Interviewer: The target is a DUF2007 domain-containing protein from Cytophagales.

Target sequence: MDNWQKVFTNNQQHKAEIVKAVLEENDISAVVVSKKDSLYQLGNYEVYVSSENVLSAVKMINDDIHFE

Starting minibinder: MSKSERERILSKLSPSDRRLVRRLLRRKSGGNYNLYYFARIGDRIYISIEVERNGVIEVYLYRIRGGRIRFLTSYVEEQ

Predicted complex (target, then binder):
């Protein structure tokens, strides 16, 4: 069982789902987790990947994915 | 979404990609929608379209590549 690590958070669901879709097209399995009851955080949707994929996912998110 | 905002977002696409997206949006025109231009990776562009009907927001995700647009997934947005 892999340890899942958070690599992205955003208050808009579509951005998290886009991140997941992009990661999976590049063979990185990802899941979106909803945090609806969090009153202390700005982000409502989180993307997780397995620990061995964290660095690749973070690099891709930071370098390649540009929201308009 | 106003017509001017949609045109501003569409202007970030090449003319041929813009025509593909316009055709897609016409098929979704039965409700209110937002177009988001969200990711560019090499020769790929990823786009989300929100369609609001009867208080429900459906989101459709697409990829544009090589003059073609492919449906990726859809979901109902949480309210």
């Amino acid at each position: 069982m892999d340890n899942w690590q958070k690599v992205f958070t955003n208050n808009q669901q579509h951005k998290a789902e886009i991140v997941k879709a992009v990661l999976e097209e590049n063979d990185i399995s990802a899941v979106v987790v909803s945090k609806k009851d969090s009153l202390y955080q700005l982000g409502n949707y989180e993307v997780y990947v397995s620990s061995e994929n964290v660095l690749s996912a973070v690099k891709m998110i930071n370098d390649d994915i540009h929201f308009e | 979404m106003s017509k001017s905002e949609r045109e501003r977002i569409l202007s970030k696409l090449s003319p041929s990609d813009r025509r593909l997206v316009r055709r897609l949006l016409r098929r979704k025109s039965g409700g209110n929608y937002n177009l988001y231009y969200f990711a560019r990776i090499g020769d790929r562009i990823y786009i989300s379209i929100e369609v609001e009907r009867n208080g429900v927001i459906e989101v459709y995700l697409y990829r544009i590549r090589g003059g073609r647009i492919r449906f990726l997934t859809s979901y109902v947005e949480e309210q």

All structures and binding outcomes here are computed, not measured.

What happens when the binder takes Y37S and E78Q?

Designer: Predicted binding is essentially unchanged, so the starting design remains the baseline. On the binder's first strand, Tyr37 lies against target Glu68, whereas Ser37 hydrogen-bonds to target His14. In the binder's tail, Gln78 loses Glu78's hydrogen bonds to target Gln13, Ser34 and Tyr45 and its salt bridge to Lys36. New contacts from binder Phe38 and Ala39 to target Glu68 and Phe67 may compensate.

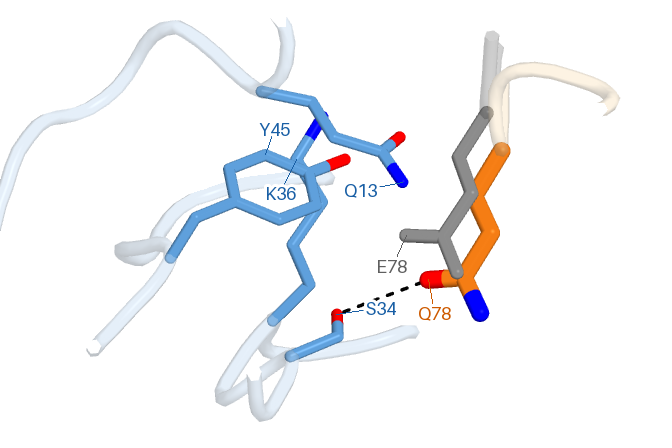
E78Q, with the old side chain in gray, the new in orange, and target Gln13, Ser34, Lys36 and Tyr45 in blue. Only one of the repeated predictions is pictured each time, with dashes for its possible hydrogen bonds; the text goes by what most predictions agree on, which may be fewer bonds.

Interviewer: What about Y36H, L72A and Y75R?

Designer: That variant comes out far behind in the prediction, with no reliable placement on the target. In the baseline, binder Tyr36 on the first strand and Tyr75 on the fourth both contact target His14, and Tyr75 also covers Gln13 and Glu17. Losing the tyrosines may strip that helix of packing, though no swap is isolated.

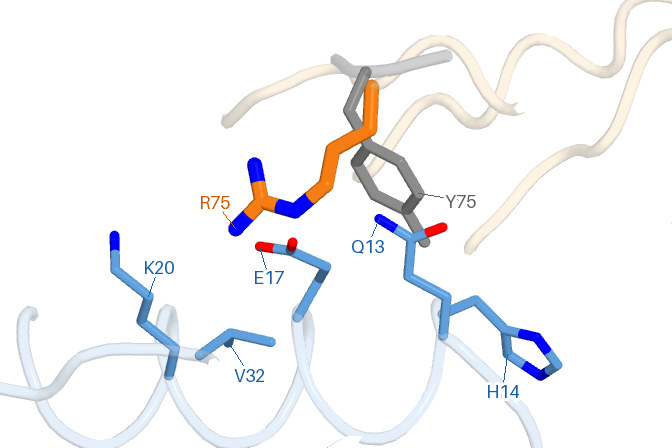
Y75R laid onto the baseline pose, near target Gln13, His14 and Glu17.

Interviewer: And L61Q with L72A?

Designer: Predicted binding is reduced, and the pose becomes uncertain. Binder Leu61, on the third strand, rests against target Glu17 and Ile18, while Leu72 grazes target Ala21 and Glu25. A polar glutamine and a small alanine probably cover this partly hydrophobic face less well.

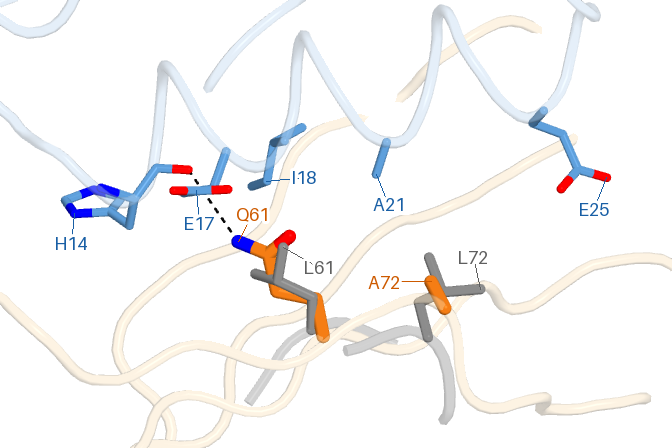
L61Q and L72A beside target Glu17, Ile18, Ala21 and Glu25.

Interviewer: How do F38V, L72F and E77D fare?

Designer: They come out about level in the prediction and are not kept. Binder Val38 loses Phe38's contacts with target Ile18 and Phe67, Phe72 settles against target Ala21, and Asp77 makes no lasting contact. The binder also shifts, so it seems to trade one set of contacts for another.

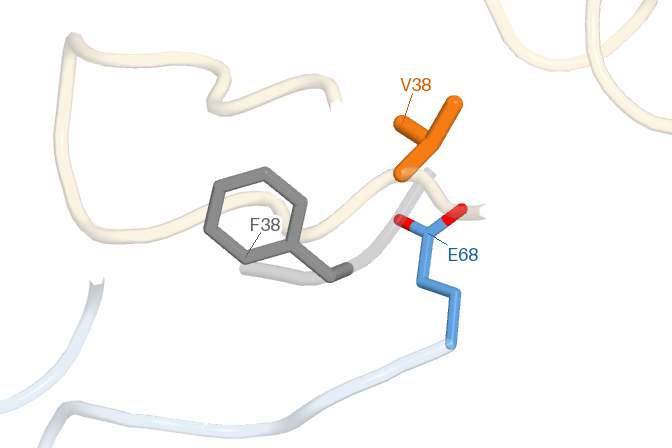
F38V near target Glu68, with the old binder laid onto the new pose.

Interviewer: What do K12E, R70P and L72E do?

Designer: A weaker binder is expected, with no dependable pose. Lys12, on the binder's first helix, forms a salt bridge with target Glu68, and positions 70 and 72 lie near target Glu25. Both new glutamates could be repelled, and proline could distort the fourth strand.

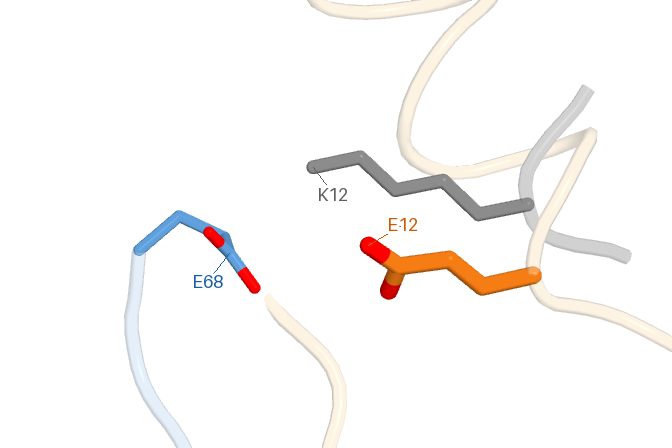
K12E beside target Glu68.

Interviewer: What about R44M, R63K and E78L?

Designer: Predicted binding holds steady, and the baseline stays. Lys63, on the binder's third strand, preserves the salt bridge to target Glu25, while Met44 gives up only glancing contacts. Leu78 loses the tail's polar network, but binder Phe38 and Ala39 again gain contacts with target Glu68 and Phe67, possibly offsetting that.

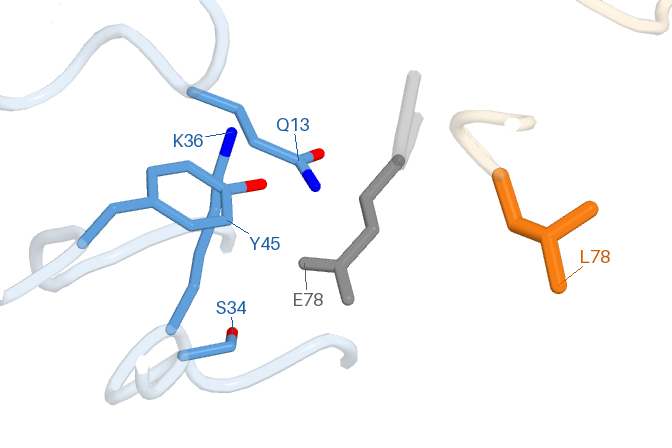
E78L with target Gln13, Ser34, Lys36 and Tyr45.

Interviewer: And Y37R, R70N and Y75N?

Designer: This variant falls behind in the prediction. Binder Tyr75 covers target Gln13, His14 and Glu17 and hydrogen-bonds to the His14 backbone, whereas Asn75 only brushes Glu17. Binder Arg37 also scarcely reaches target Glu68. Lost aromatic packing is a plausible cause.

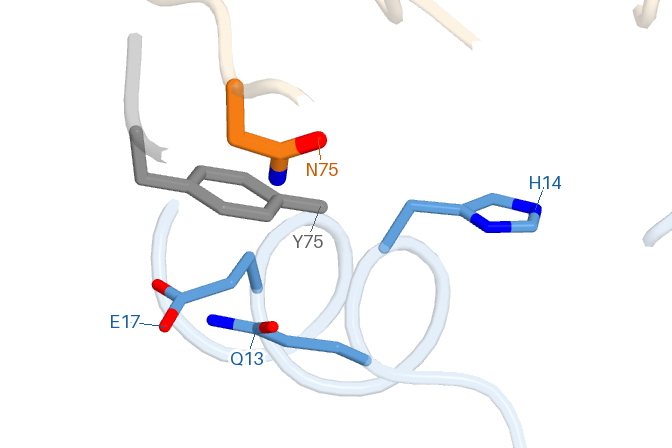
Y75N against target Gln13, His14 and Glu17.

Interviewer: What comes of Y36N, E50N and L72R?

Designer: Predicted binding drops, and there is no trustworthy pose to inspect. In the baseline, binder Tyr36 leans on target His14, which Glu50 on the second strand just reaches. Asparagine may be too small and polar to replace the ring, but the other swaps could matter too.

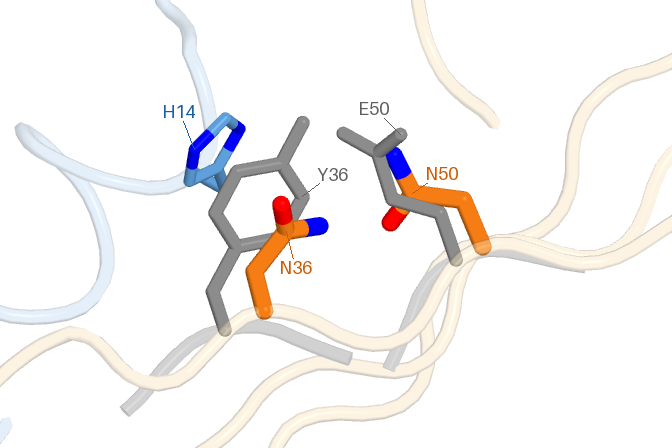
Y36N and E50N around target His14.

Interviewer: How about F38Y with L61I?

Designer: Predicted binding is about the same, so neither is adopted here. Binder Tyr38 still contacts target Ile18 and Phe67 and adds a hydrogen bond to His14, without evident benefit. Binder Ile61 covers target Glu17 and Ile18 as leucine does.

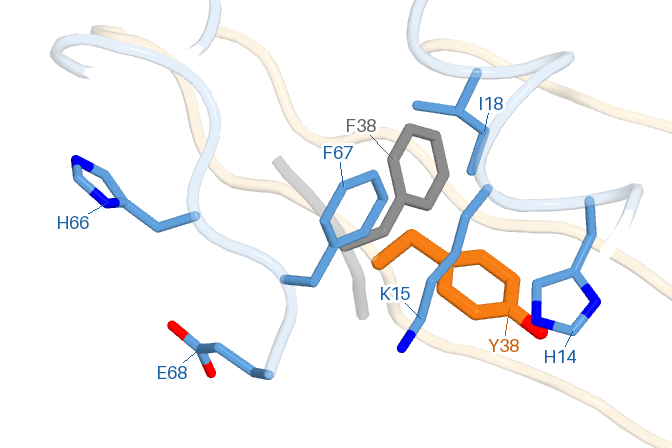
F38Y among target His14, Lys15, Ile18, Phe67 and Glu68.

Interviewer: What happens with Y37F, R40K and Y46E?

Designer: A much weaker binder is expected, and its placement is unresolved. Tyr46, on the binder's second strand, lies over target Val22 and hydrogen-bonds to Glu25. Glutamate would remove that ring and put like charges together. It is the likeliest cause, since the other swaps are conservative, but that is an inference.

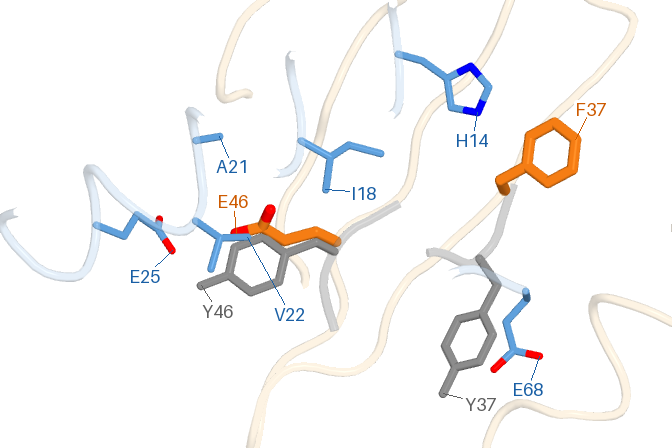
Y37F and Y46E laid onto the baseline pose, with target His14, Val22, Glu25 and Glu68.

Interviewer: And Y36L, Y37H and F38Y?

Designer: The prediction shows no real change, and the baseline stands. Binder Leu36 still meets target His14, suggesting that this position can do without a ring. Binder His37 reaches target His14, Phe67 and Glu68, perhaps making up for Tyr38, which leaves target Ile18 and Phe67 for Glu68.

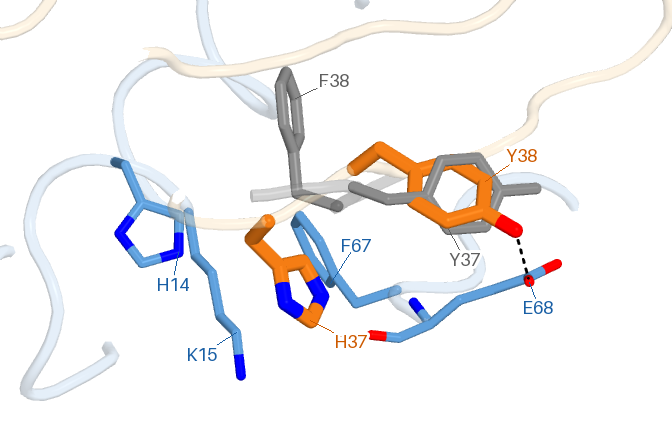
Y37H and F38Y near target His14, Phe67 and Glu68, with the old binder laid onto the new pose.

Interviewer: What about I41V and E78A?

Designer: Predicted binding is improved, and this becomes the baseline. Val41, on the binder's first strand, keeps target Val22 and Asp64 and adds Ile65. Ala78 loses the tail's network, while binder Phe38 gains a backbone hydrogen bond with target Glu68 and Ala39 meets target Phe67. Those gains also accompany E78Q and E78L without any advantage, so a better fit of the smaller valine may be the difference.

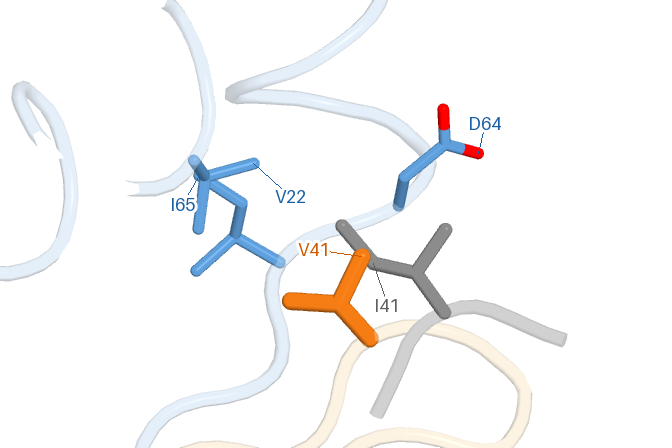
I41V against target Val22, Asp64 and Ile65.

Interviewer: How do N32S and S48D fare?

Designer: They come out ahead in the prediction, and both are carried forward. On the binder's second strand, Ser48 hardly reaches target His14, whereas Asp48 sits against it and forms a hydrogen bond. A carboxylate suits a histidine partner, which may explain the gain, although binder Tyr75 loses its bond to that residue's backbone. Position 32 has no stable target contact either way.

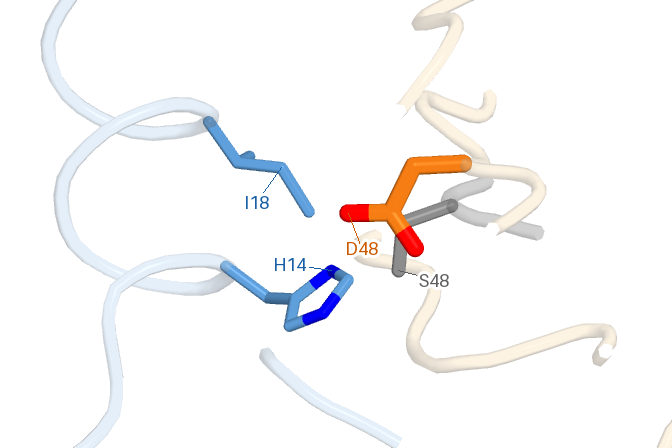
S48D beside target His14 and Ile18.

Interviewer: What do R40K and Q79L do?

Designer: They reduce predicted binding. In this baseline, Arg40 on the binder's first strand pairs its backbone with target His66 and forms a salt bridge with Glu68. Lys40 keeps only the backbone bond, perhaps because its reach is shorter. Binder Asp48 also loses its bond to target His14, while position 79 remains unengaged.

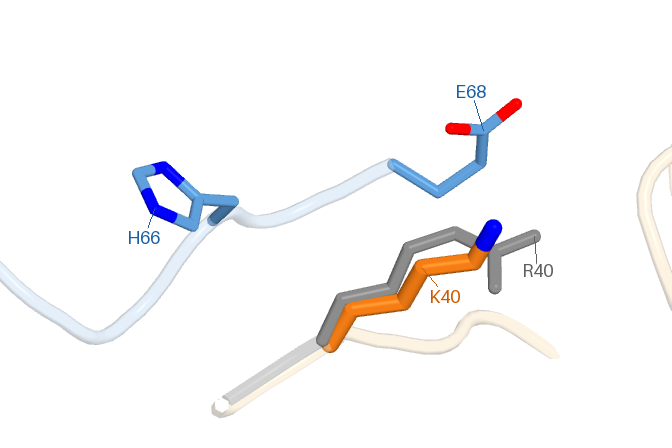
R40K with target His66 and Glu68.

Interviewer: And Y37H, V59A and A78E?

Designer: This is expected to be a stronger binder, and it becomes the baseline. Binder Glu78 regains hydrogen bonds to target Ser34 and Tyr45, which alanine's side chain cannot make. That may outweigh the losses around target His14: binder Ala59 no longer touches it, Asp48 loses its hydrogen bond, and His37 stays against it but gives up target Gln12 and Lys15.

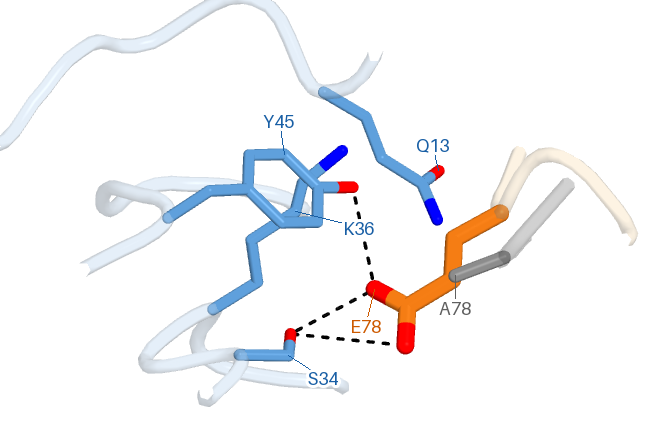
A78E with target Gln13, Ser34, Lys36 and Tyr45.

Interviewer: What about F38Y with D48N?

Designer: The pair comes out behind in the prediction. Binder Tyr38 keeps the same contacts with target Glu68, and Asn48, like Asp48, only skims target His14. Binder Glu78 loses its packing against target Tyr45, but the contacts do not really explain the result.

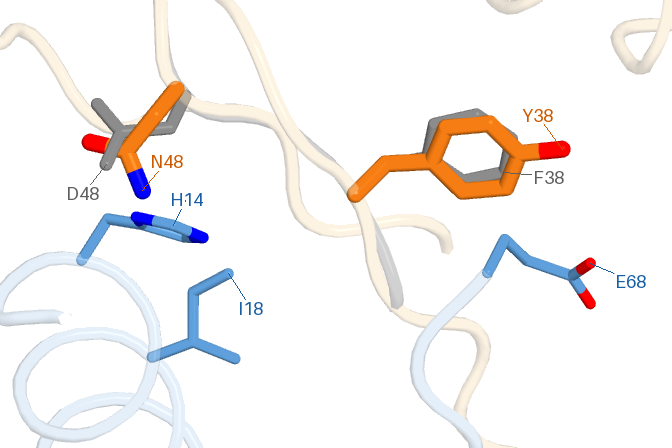
F38Y and D48N near target His14, Ile18 and Glu68.

Interviewer: What comes of G31A, L61I and E77V?

Designer: Predicted binding improves, and all three are kept. Binder Leu61 touches only target Ile18 in this baseline, while Ile61 spans Glu17, Ile18 and Ala21. Binder Asp48 now meets Ile18 too. The loop residues Ala31 and Val77 add no contacts. Isoleucine's branching may fit the helix better, but L61I with F38Y gives no gain on the starting design, so context or the other swaps may contribute.

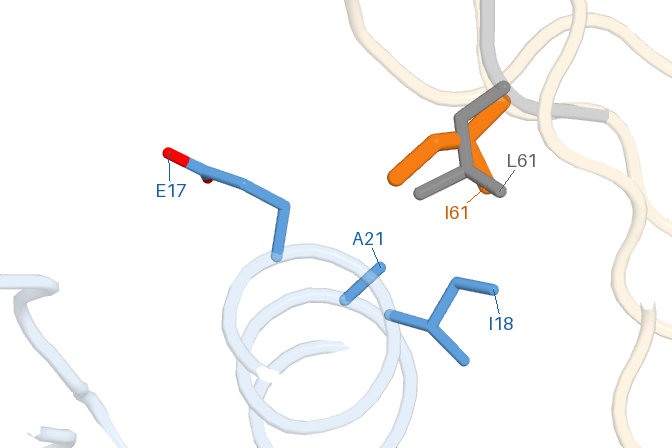
L61I against target Glu17, Ile18 and Ala21.

Interviewer: And Y36A with V41I?

Designer: Predicted binding is reduced, so the baseline stays. Binder Ala36 loses tyrosine's contact with target His14, while Ile41 keeps valine's partners, target Val22, Asp64 and Ile65. That points toward position 36, though isoleucine's extra bulk could also play a part.

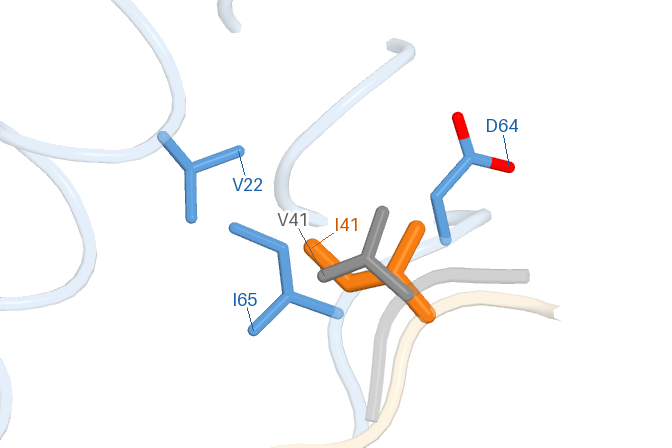
V41I against target Val22, Asp64 and Ile65.

Interviewer: Which design is best overall?

Designer: The one carrying G31A, N32S, Y37H, I41V, S48D, V59A, L61I and E77V, with Glu78 restored. It comes out far ahead of the start in the prediction, and its interface is modelled with confidence.

Final sequence: MSKSERERILSKLSPSDRRLVRRLLRRKSGASYNLYHFARVGDRIYIDIEVERNGVIEAYIYRIRGGRIRFLTSYVVEQ

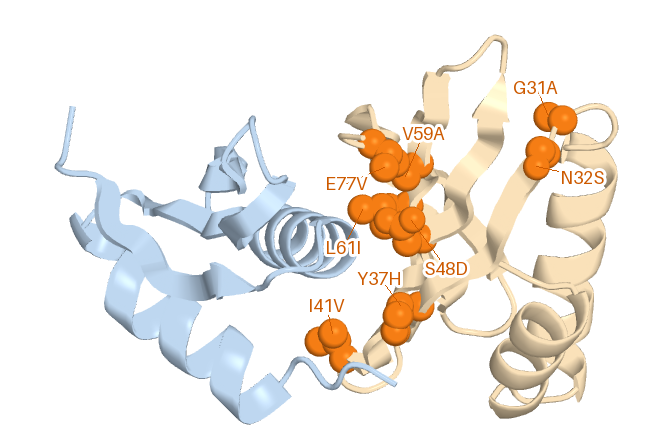
The whole final complex, with the target in pale blue, the binder in pale orange, and side chains that differ from the start as orange spheres.

Interviewer: So what does this target want from a binder?

Designer: The predictions favor a sheet that pairs with the target's C-terminal segment and covers its helix. On the binder's first strand, Phe38 and Arg40 make backbone hydrogen bonds to target Glu68 and His66, and the arginine adds a salt bridge to Glu68. Small hydrophobic residues, Ala39 and Val41, fit against target Phe67, Val22 and Ile65.

Over the helix, they favor an aliphatic side chain at binder position 61, tyrosines at 46 and 75, and a positive charge at 63 for target Glu25. Target His14 is surrounded by binder His37, Asp48 and a bulky residue at 36, where tyrosine or leucine serves. Binder Glu78 can bond to target Ser34 and Tyr45, though some variants manage without it.

The predictions argue against acidic residues facing target Glu25 or Glu68, small or strongly polar replacements at binder positions 36, 61 and 75, and lysine at 40. Since every variant combines swaps, each of these preferences remains an inference.